# An antibody meets MutS

Let's begin with a tyrosine. It sits on a helix among lysines and an arginine, a broad aromatic ring in positively charged surroundings. It belongs to our target, the DNA mismatch repair protein MutS from an unclassified Candidatus Omnitrophota bacterium, of which we may have just one domain.

Here is the target: MNLKLDLHDIYSEGKQLEKALVDILSQAESKKAKMVEIIPGKGSGQLKKYVLRFLEKNYKGKYHRIEKDDKNWGRIFVHYRW

And here is our starting antibody Fv: VH: QVQLKQSDAELVKPGASVKISCKASGYTDTYNPMHWVKQKPEQGLDWIGYIFDVVDTTKYNEKFKDKVTLTADKSSSTASMHLNSLTSEDSAVYFCKRDSLENEYWGQGTTLTVSS VL: DILMTQSHKFMSTSVGDRVSITCKASQDVDIEVAWYQQKPGRSPKVLIYSASSRATGVPDRFTGSGSGTDFTLTISNVQSEDLTDYFCQQDNSSPLTFGVGTKLELK

Co-folded model of the target and the binder:
């Protein structure tokens, strides 16, 4: 199964970003998801960098690989191998 | 609003163990790792490691791996650093810190004095 | 471990001046550099993260620049409260490492 997190609704409040990331990634583990799509939104390069850094520093070894969609400006795909 | 309050200064003897605590307040979740940093007088800062208990991840600077144990208690919003087998080289100010998207929050520091 | 070198331990300046504090990494750290201010007896305060992004609440007279190995913190229109210690720090690679600091003093 594939999961999706759209940060459009969250990043205007900033304070829930890390919780949303932890929650979706916990769901991915419990449900054995194949992929999580994270959508930071248009014009949010700083938010995309923050999300990538968050994943690299805190979830290294917990996913198979990260795919970045540079053409769609900030989509991040977290791939799992179970 | 995040505030990090650390436990009071400690004066201990060589060979003892000590626990330094860091309590978060004004903030109900712990969705960023808690880092620990050592600062000796007139010297640079040493990164000790971090604990991210909601992800069950702990990472140590190899330099401190056998000296330090990091723990967290979700019910009290408190992270703790346990230092064992203390020597005068462990005398320092110890800080906890937590990042956010556009800022960082630091505890006030805990002074540890190991006195023979 | 990545060595972060601040070439000047002390720098002298005057209120109203422009001063630049430099930091050199022993290996490429991309833009993963932060700058901290620390007043005596206080905890560090982040000024700049990701080489050039100002932390919330930091005055715009503080600017950061650089990538790779060479990084600069520039303070324009130096104020008396700016006469304190400044550290660079990399978090590109574990362990995280800090420069030894530069103390900004009144000329």
């Amino acid at each position: 199964m594939n999961l999706k997190l759209d940060l459009h609704d969250i990043y205007s409040e900033g304070k829930q970003l890390e919780k949303a990331l932890v929650d979706i990634l916990s769901q991915a583990e419990s449900k054995k998801a194949k992929m999580v799509e994270i959508i930071p939104g248009k014009g949010s390069g700083q938010l995309k960098k923050y999300v990538l850094r968050f994943l690299e520093k805190n979830y290294k070894g917990k996913y198979h690989r990260i795919e970045k969609d540079d053409k769609n400006w900030g989509r991040i795909f977290v791939h799992y191998r179970w | 609003q995040v505030q990090l309050k650390q436990s009071d200064a400690e004066l201990v003897k060589p060979g003892a163990s000590v626990k330094i605590s860091c309590k978060a307040s004004g903030y109900t979740d712990t969705y960023n790792p808690m880092h620990w940093v050592k600062q000796k007088p007139e010297q640079g800062l040493d990164w000790i490691g971090y604990i991210f208990d909601v992800v069950d991840t702990t990472k140590y600077n190899e330099k401190f791996k056998d000296k330090v144990t990091l723990t967290a208690d979700k019910s009290s919003s408190t992270a703790s650093m346990h230092l064992n087998s203390l020597t005068s080289e462990d005398s320092a100010v110890y800080f906890c810190k937590r990042d956010s998207l556009e800022n960082e929050y630091w505890g006030q520091g805990t002074t540890l004095t190991v006195s023979s | 471990d990545i060595l972060m070198t601040q070439s000047h331990k002390f720098m002298s300046t005057s209120v109203g001046d422009r001063v630049s504090i430099t930091c050199k990494a022993s290996q490429d750290v991309d833009i993963e550099v932060a700058w901290y201010q620390q007043k005596p007896g206080r905890s560090p305060k982040v000024l700049i993260y990701s080489a050039s992004s100002r932390a919330t609440g930091v005055p715009d007279r503080f600017t950061g620049s650089g990538s790779g190995t060479d990084f600069t913190l520039t303070i324009s229109n130096v104020q008396s409260e700016d006469l304190t210690d400044y550290f660079c720090q990399q978090d590109n690679s574990s362990p995280l490492t800090f420069g030894v600091g530069t103390k900004l003093e009144l000329k």

Every structure and outcome you'll meet is a computer prediction, untested by experiment.

H: and L: mark the antibody's heavy and light chains, numbered sequentially rather than by an antibody scheme. Target residues have no prefix, so our tyrosine is Y50. A script picks the mutations, always applying them to the best design so far. We set out with no reliable placement of the antibody on the target.

## Around the binding loops

Design 1 makes F to Y at position H:52, L to I at H:101, I to A at L:31 and S to Q at L:53. Per the model, this probably lowers affinity. Neither version docks convincingly, so contacts can't tell us why.

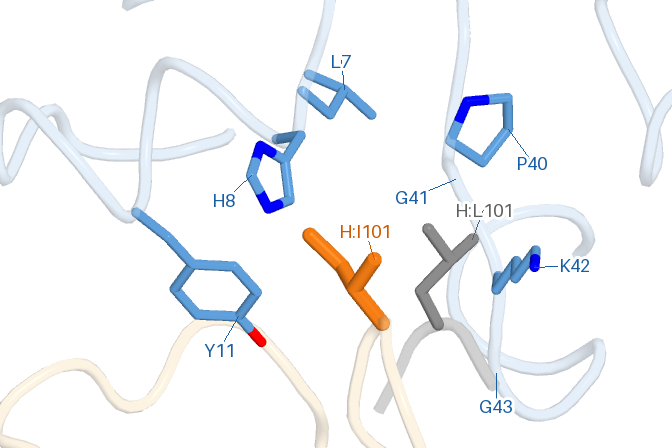
L to I at H:101 near target H8 and Y11, old binder overlaid on the new pose, with old side chains gray, new ones orange and target residues blue. Throughout, dashed lines are the polar contacts of just the one model drawn; the description keeps to bonds found in a majority of the models.

Design 2 brings D to Q at H:29, F to Y at H:52, V to Y at H:55 and E to Q at L:32. Predicted binding comes out weaker than for the start. Two negative charges go and aromatic bulk arrives, but the placement stays uncertain.

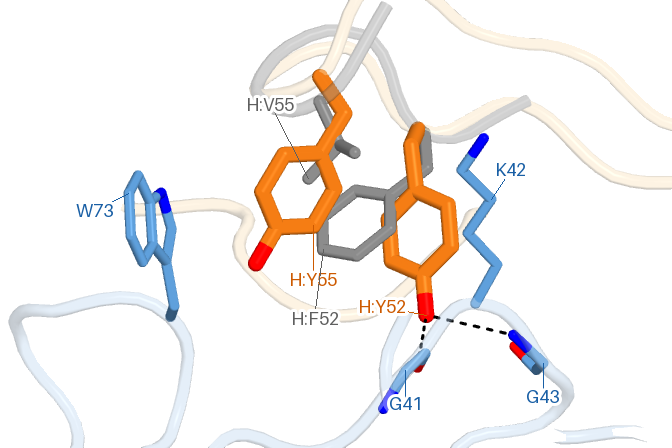
V to Y at H:55 and F to Y at H:52 near target K42 and W73, old binder overlaid on the new pose.

With E to S at H:102 and D to W at L:91, design 3 may well bind less avidly, the model suggests. Each chain's third loop loses an acid, and there is no dependable interface to inspect.

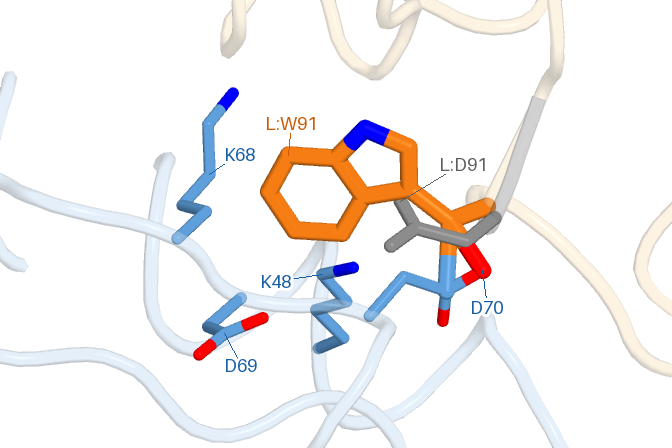
D to W at L:91 near target K48 and K68, old binder overlaid on the new pose.

Design 4 carries S to E at H:100, L to S at H:101 and D to S at L:91; it is predicted to bind less readily. The third heavy loop turns more polar, without finding a definite seat.

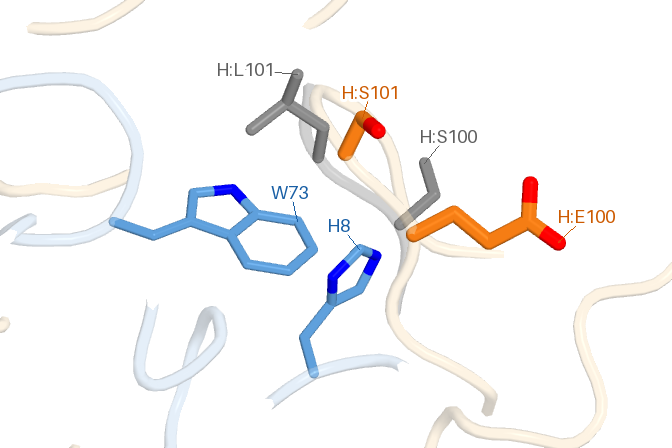
L to S at H:101 and S to E at H:100 near target H8 and W73, old binder overlaid on the new pose.

Once Y to E at H:31 and S to L at H:100 are introduced, design 5 becomes a weaker binder in the prediction. A ring in the first heavy loop gives way to a charge, with no trustworthy contacts to explain the result.

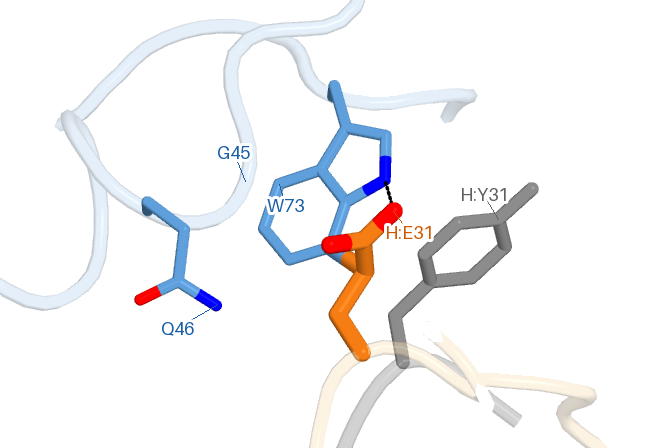
Y to E at H:31 near target Q46 and W73, old binder overlaid on the new pose.

Design 6 combines P to S at H:33, S to A at H:100, S to L at L:53 and D to N at L:91. According to the model, affinity probably falls. Removing proline can loosen a loop, but the docking is too uncertain to say.

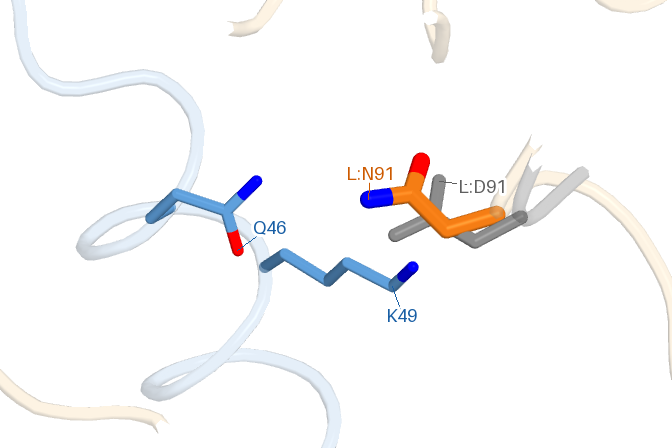
D to N at L:91 near target Q46 and K49, old binder overlaid on the new pose.

With L to S at H:101, I to D at L:31 and D to S at L:91, design 7's computed binding comes out below the start's. Two greasy side chains become polar, and the antibody remains unplaced.

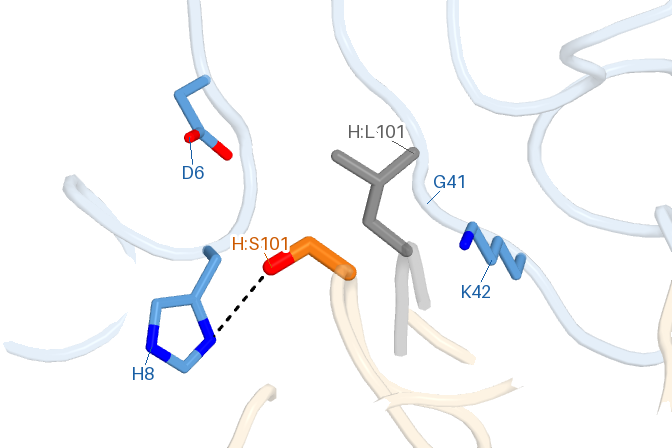
L to S at H:101 near target H8 and K42, old binder overlaid on the new pose.

Design 8 has Y to R at H:31, Y to R at H:50, T to S at H:57 and D to I at L:91. It may well bind less avidly, going by the prediction. Extra positive charge could suit a lysine-rich target poorly, though no reliable structure supports that guess.

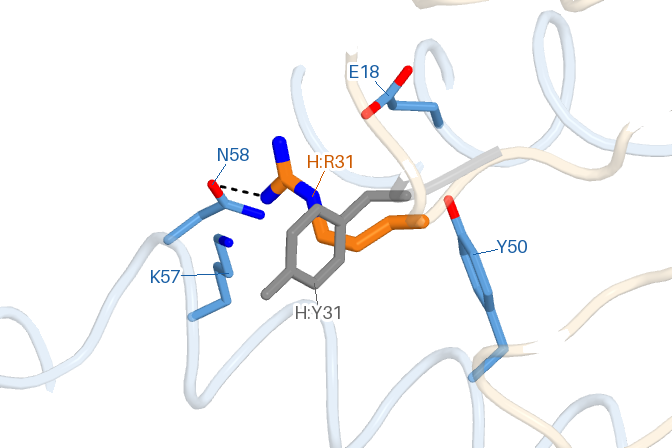
Y to R at H:31 near target E18, Y50 and K57, old binder overlaid on the new pose.

Design 9 takes Y to V at H:50 and F to Y at H:52; it is expected to bind less readily. Both lie in the second heavy loop, whose contacts remain unclear. We keep the starting antibody.

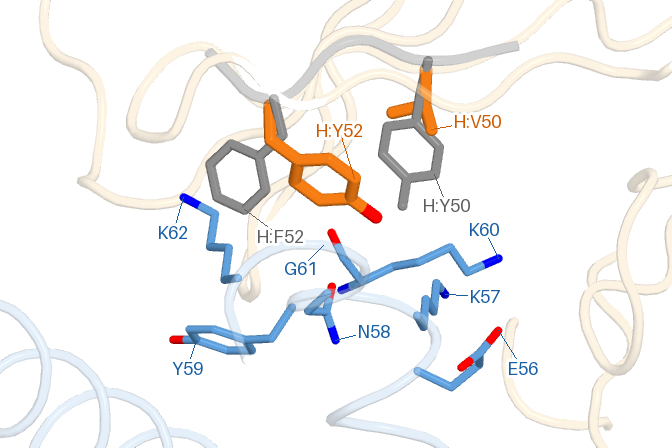
F to Y at H:52 and Y to V at H:50 near target K57, N58 and Y59, old binder overlaid on the new pose.

## The third loops and their neighbours

Once E to Q at H:102 and L to Y at L:96 go in, design 10 becomes a tighter predicted binder. We now have a placement to read. H:Q102, an amide where there was an acid, holds no lasting contact, and L:Y96 only grazes K57. That hardly explains the gain, but both mutations carry forward.

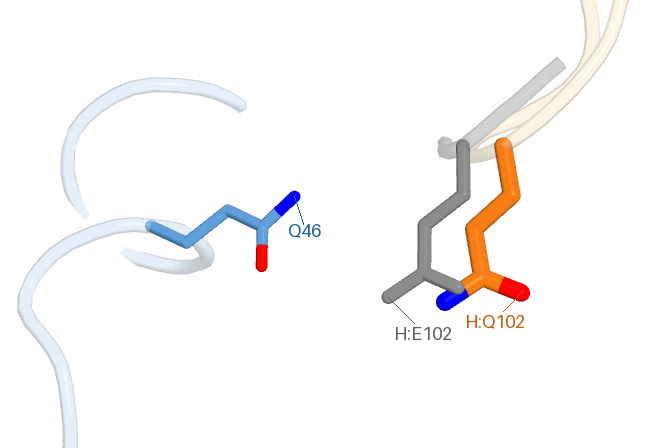
E to Q at H:102 beside target Q46.

Design 11 makes S to E at H:100, L to F at H:101 and I to D at L:31. Per the model, this probably boosts affinity over design 10.

Consider H:101. Leucine rested against Y50 alone. Phenylalanine nestles among Y11, L17, Q46, L47 and Y50, while its backbone hydrogen-bonds to E18. The broader ring plausibly fills this largely hydrophobic pocket better. Meanwhile L:31, whose isoleucine merely brushed K49, now offers an aspartate that forms a salt bridge with it. H:100 stays peripheral, adding Q16 to its glancing contacts with E18 and Y50.

We can't divide the credit, and we keep all three. Notice that two appeared in designs 4 and 7, so the accompanying mutations seem to matter.

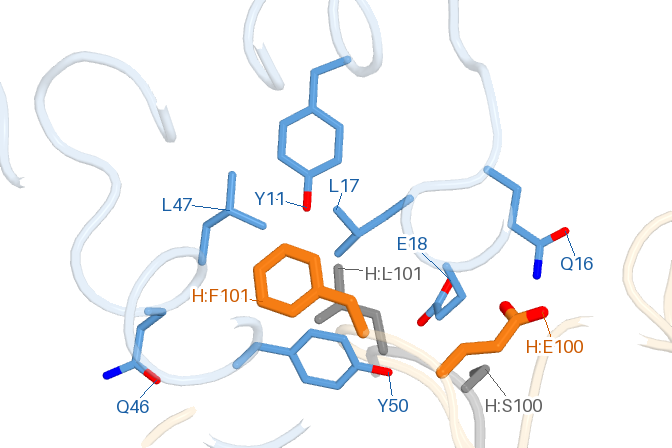
L to F at H:101 and S to E at H:100 among target Y11, L17, E18, Q46, L47 and Y50.

With T to K at H:30, T to I at H:58 and D to E at H:99, design 12's modelled binding comes out stronger than design 11's. None of these heavy-loop positions holds a steady target contact, before or after. Elsewhere, though, H:Q102 gains a hydrogen bond to Q46, so perhaps the loops settle differently. This becomes the best design so far.

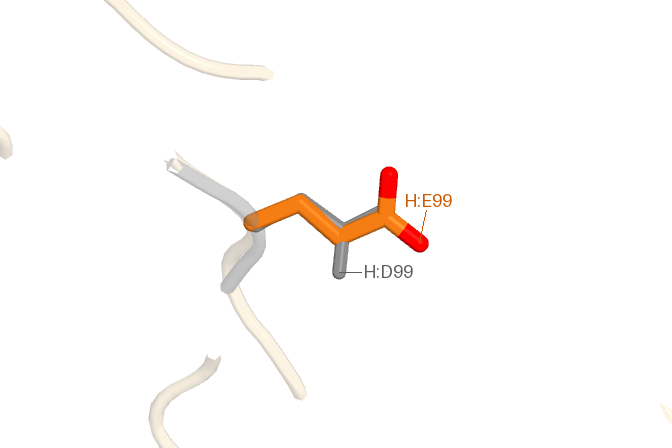
D to E at H:99, with no target residue close enough to draw.

## The charged face and the pocket's rim

Design 13 brings T to S at H:28, D to G at H:56, E to Q at H:104 and D to S at L:91. The prediction is that it may well bind more avidly than design 12.

H:28 trades packing against Q16 for a backbone hydrogen bond to it. H:56 loses a faint touch on K62, and H:104 stays out of contact. L:91 gives up its salt bridge to K57 for a backbone hydrogen bond, while L:E32 picks up a salt bridge to that lysine. Perhaps one acid there is enough. H:V54 also gains packing on V22, and the backbone of H:F101 bonds to Y50. All four mutations stay.

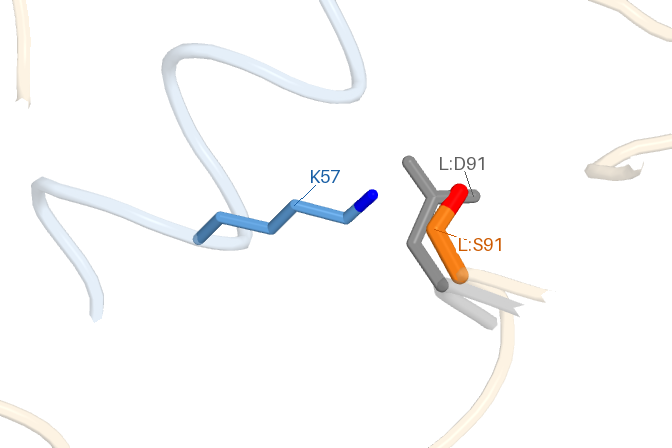
D to S at L:91 beside target K57.

Design 14 carries N to D at H:32, E to D at H:100 and F to L at H:101; it is predicted to bind far less readily than design 13.

Back at leucine, H:101 keeps only its packing on Y50, losing the rest of the pocket and its backbone bonds. H:N32 had hydrogen-bonded to Q16 and lain against E18; aspartate does neither, possibly repelled by that glutamate. H:100 shifts from skimming E18 and Y50 to resting on K15. L:D30 gains a salt bridge to K49, but L:Y49 loses its hydrogen bond to Q46. The underfilled pocket is a likely contributor, though it isn't tested alone. We stay with design 13.

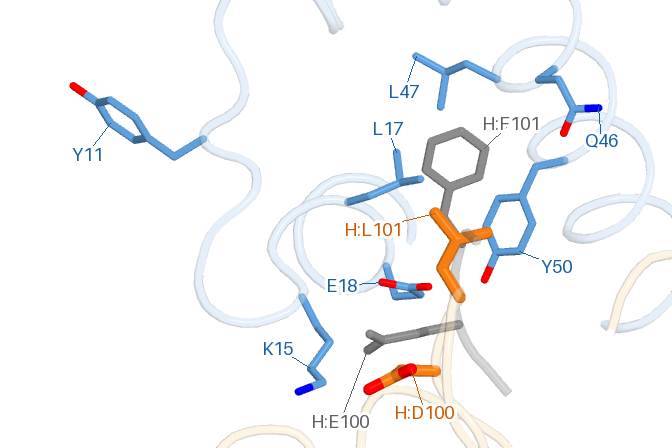
F to L at H:101 and E to D at H:100 among target Y11, K15, L17, L47 and Y50.

Once S to R at H:28, S to R at L:50 and Y to D at L:96 are introduced, design 15 becomes a much weaker predicted binder than design 13. Before, H:S28 bonded to Q16, L:S50 hydrogen-bonded to R53, and L:Y96 grazed K57. Now the antibody can't be placed reliably at all. An arginine facing R53 invites crowding and repulsion, but any of the three could be responsible.

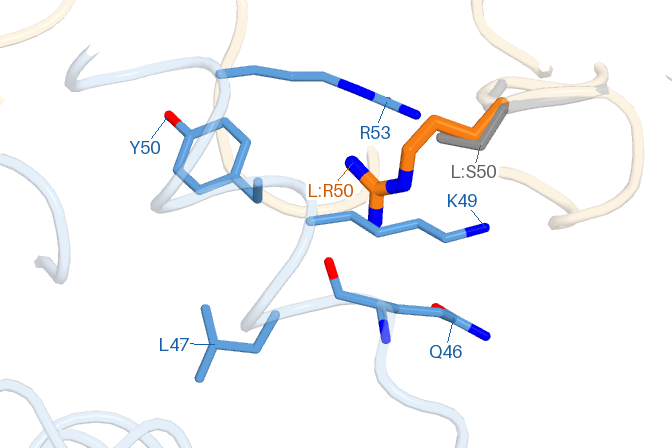
S to R at L:50 near target K49, Y50 and R53, with the variant overlaid on the earlier design's pose.

## The whole interface

Design 13 is our overall best, carrying the mutations of designs 10 through 13. It is predicted to bind far better than the start, with moderate confidence in its interface.

Here is its sequence: VH: QVQLKQSDAELVKPGASVKISCKASGYSDKYNPMHWVKQKPEQGLDWIGYIFDVVGTIKYNEKFKDKVTLTADKSSSTASMHLNSLTSEDSAVYFCKREEFQNQYWGQGTTLTVSS VL: DILMTQSHKFMSTSVGDRVSITCKASQDVDDEVAWYQQKPGRSPKVLIYSASSRATGVPDRFTGSGSGTDFTLTISNVQSEDLTDYFCQQSNSSPYTFGVGTKLELK

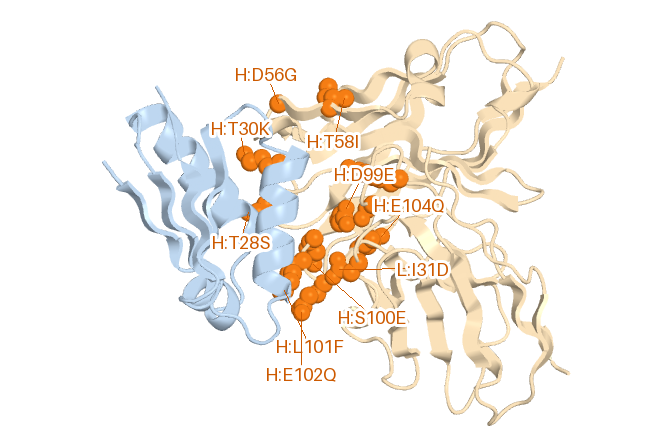
The whole final complex, target pale blue and binder pale orange, with side chains that differ from the start as orange spheres.

So what does this target want? Bearing in mind that the mutations always come in groups, the predictions favor an aromatic ring at H:101, in the pocket beside Y50, with a neutral amide at H:102 hydrogen-bonding to Y11 and Q46.

They favor acids at L:31 and L:32 facing the basic stripe of K49, R53 and K57, supported by small serines at L:50 and L:91 and by L:Y49 bonding to Q46.

Around that core, H:S28 and H:N32 hydrogen-bond to Q16, while H:Y50 and H:T57 bond to the stretch at K57 and N58. Aromatic and hydrophobic side chains supply the packing: H:Y31 and H:V54 on V22, H:F52 on F54, and H:V55 on Y59 and K62.

And they lean against shrinking H:101, putting an acid at H:32 beside E18, or pointing positive charge at the basic stripe.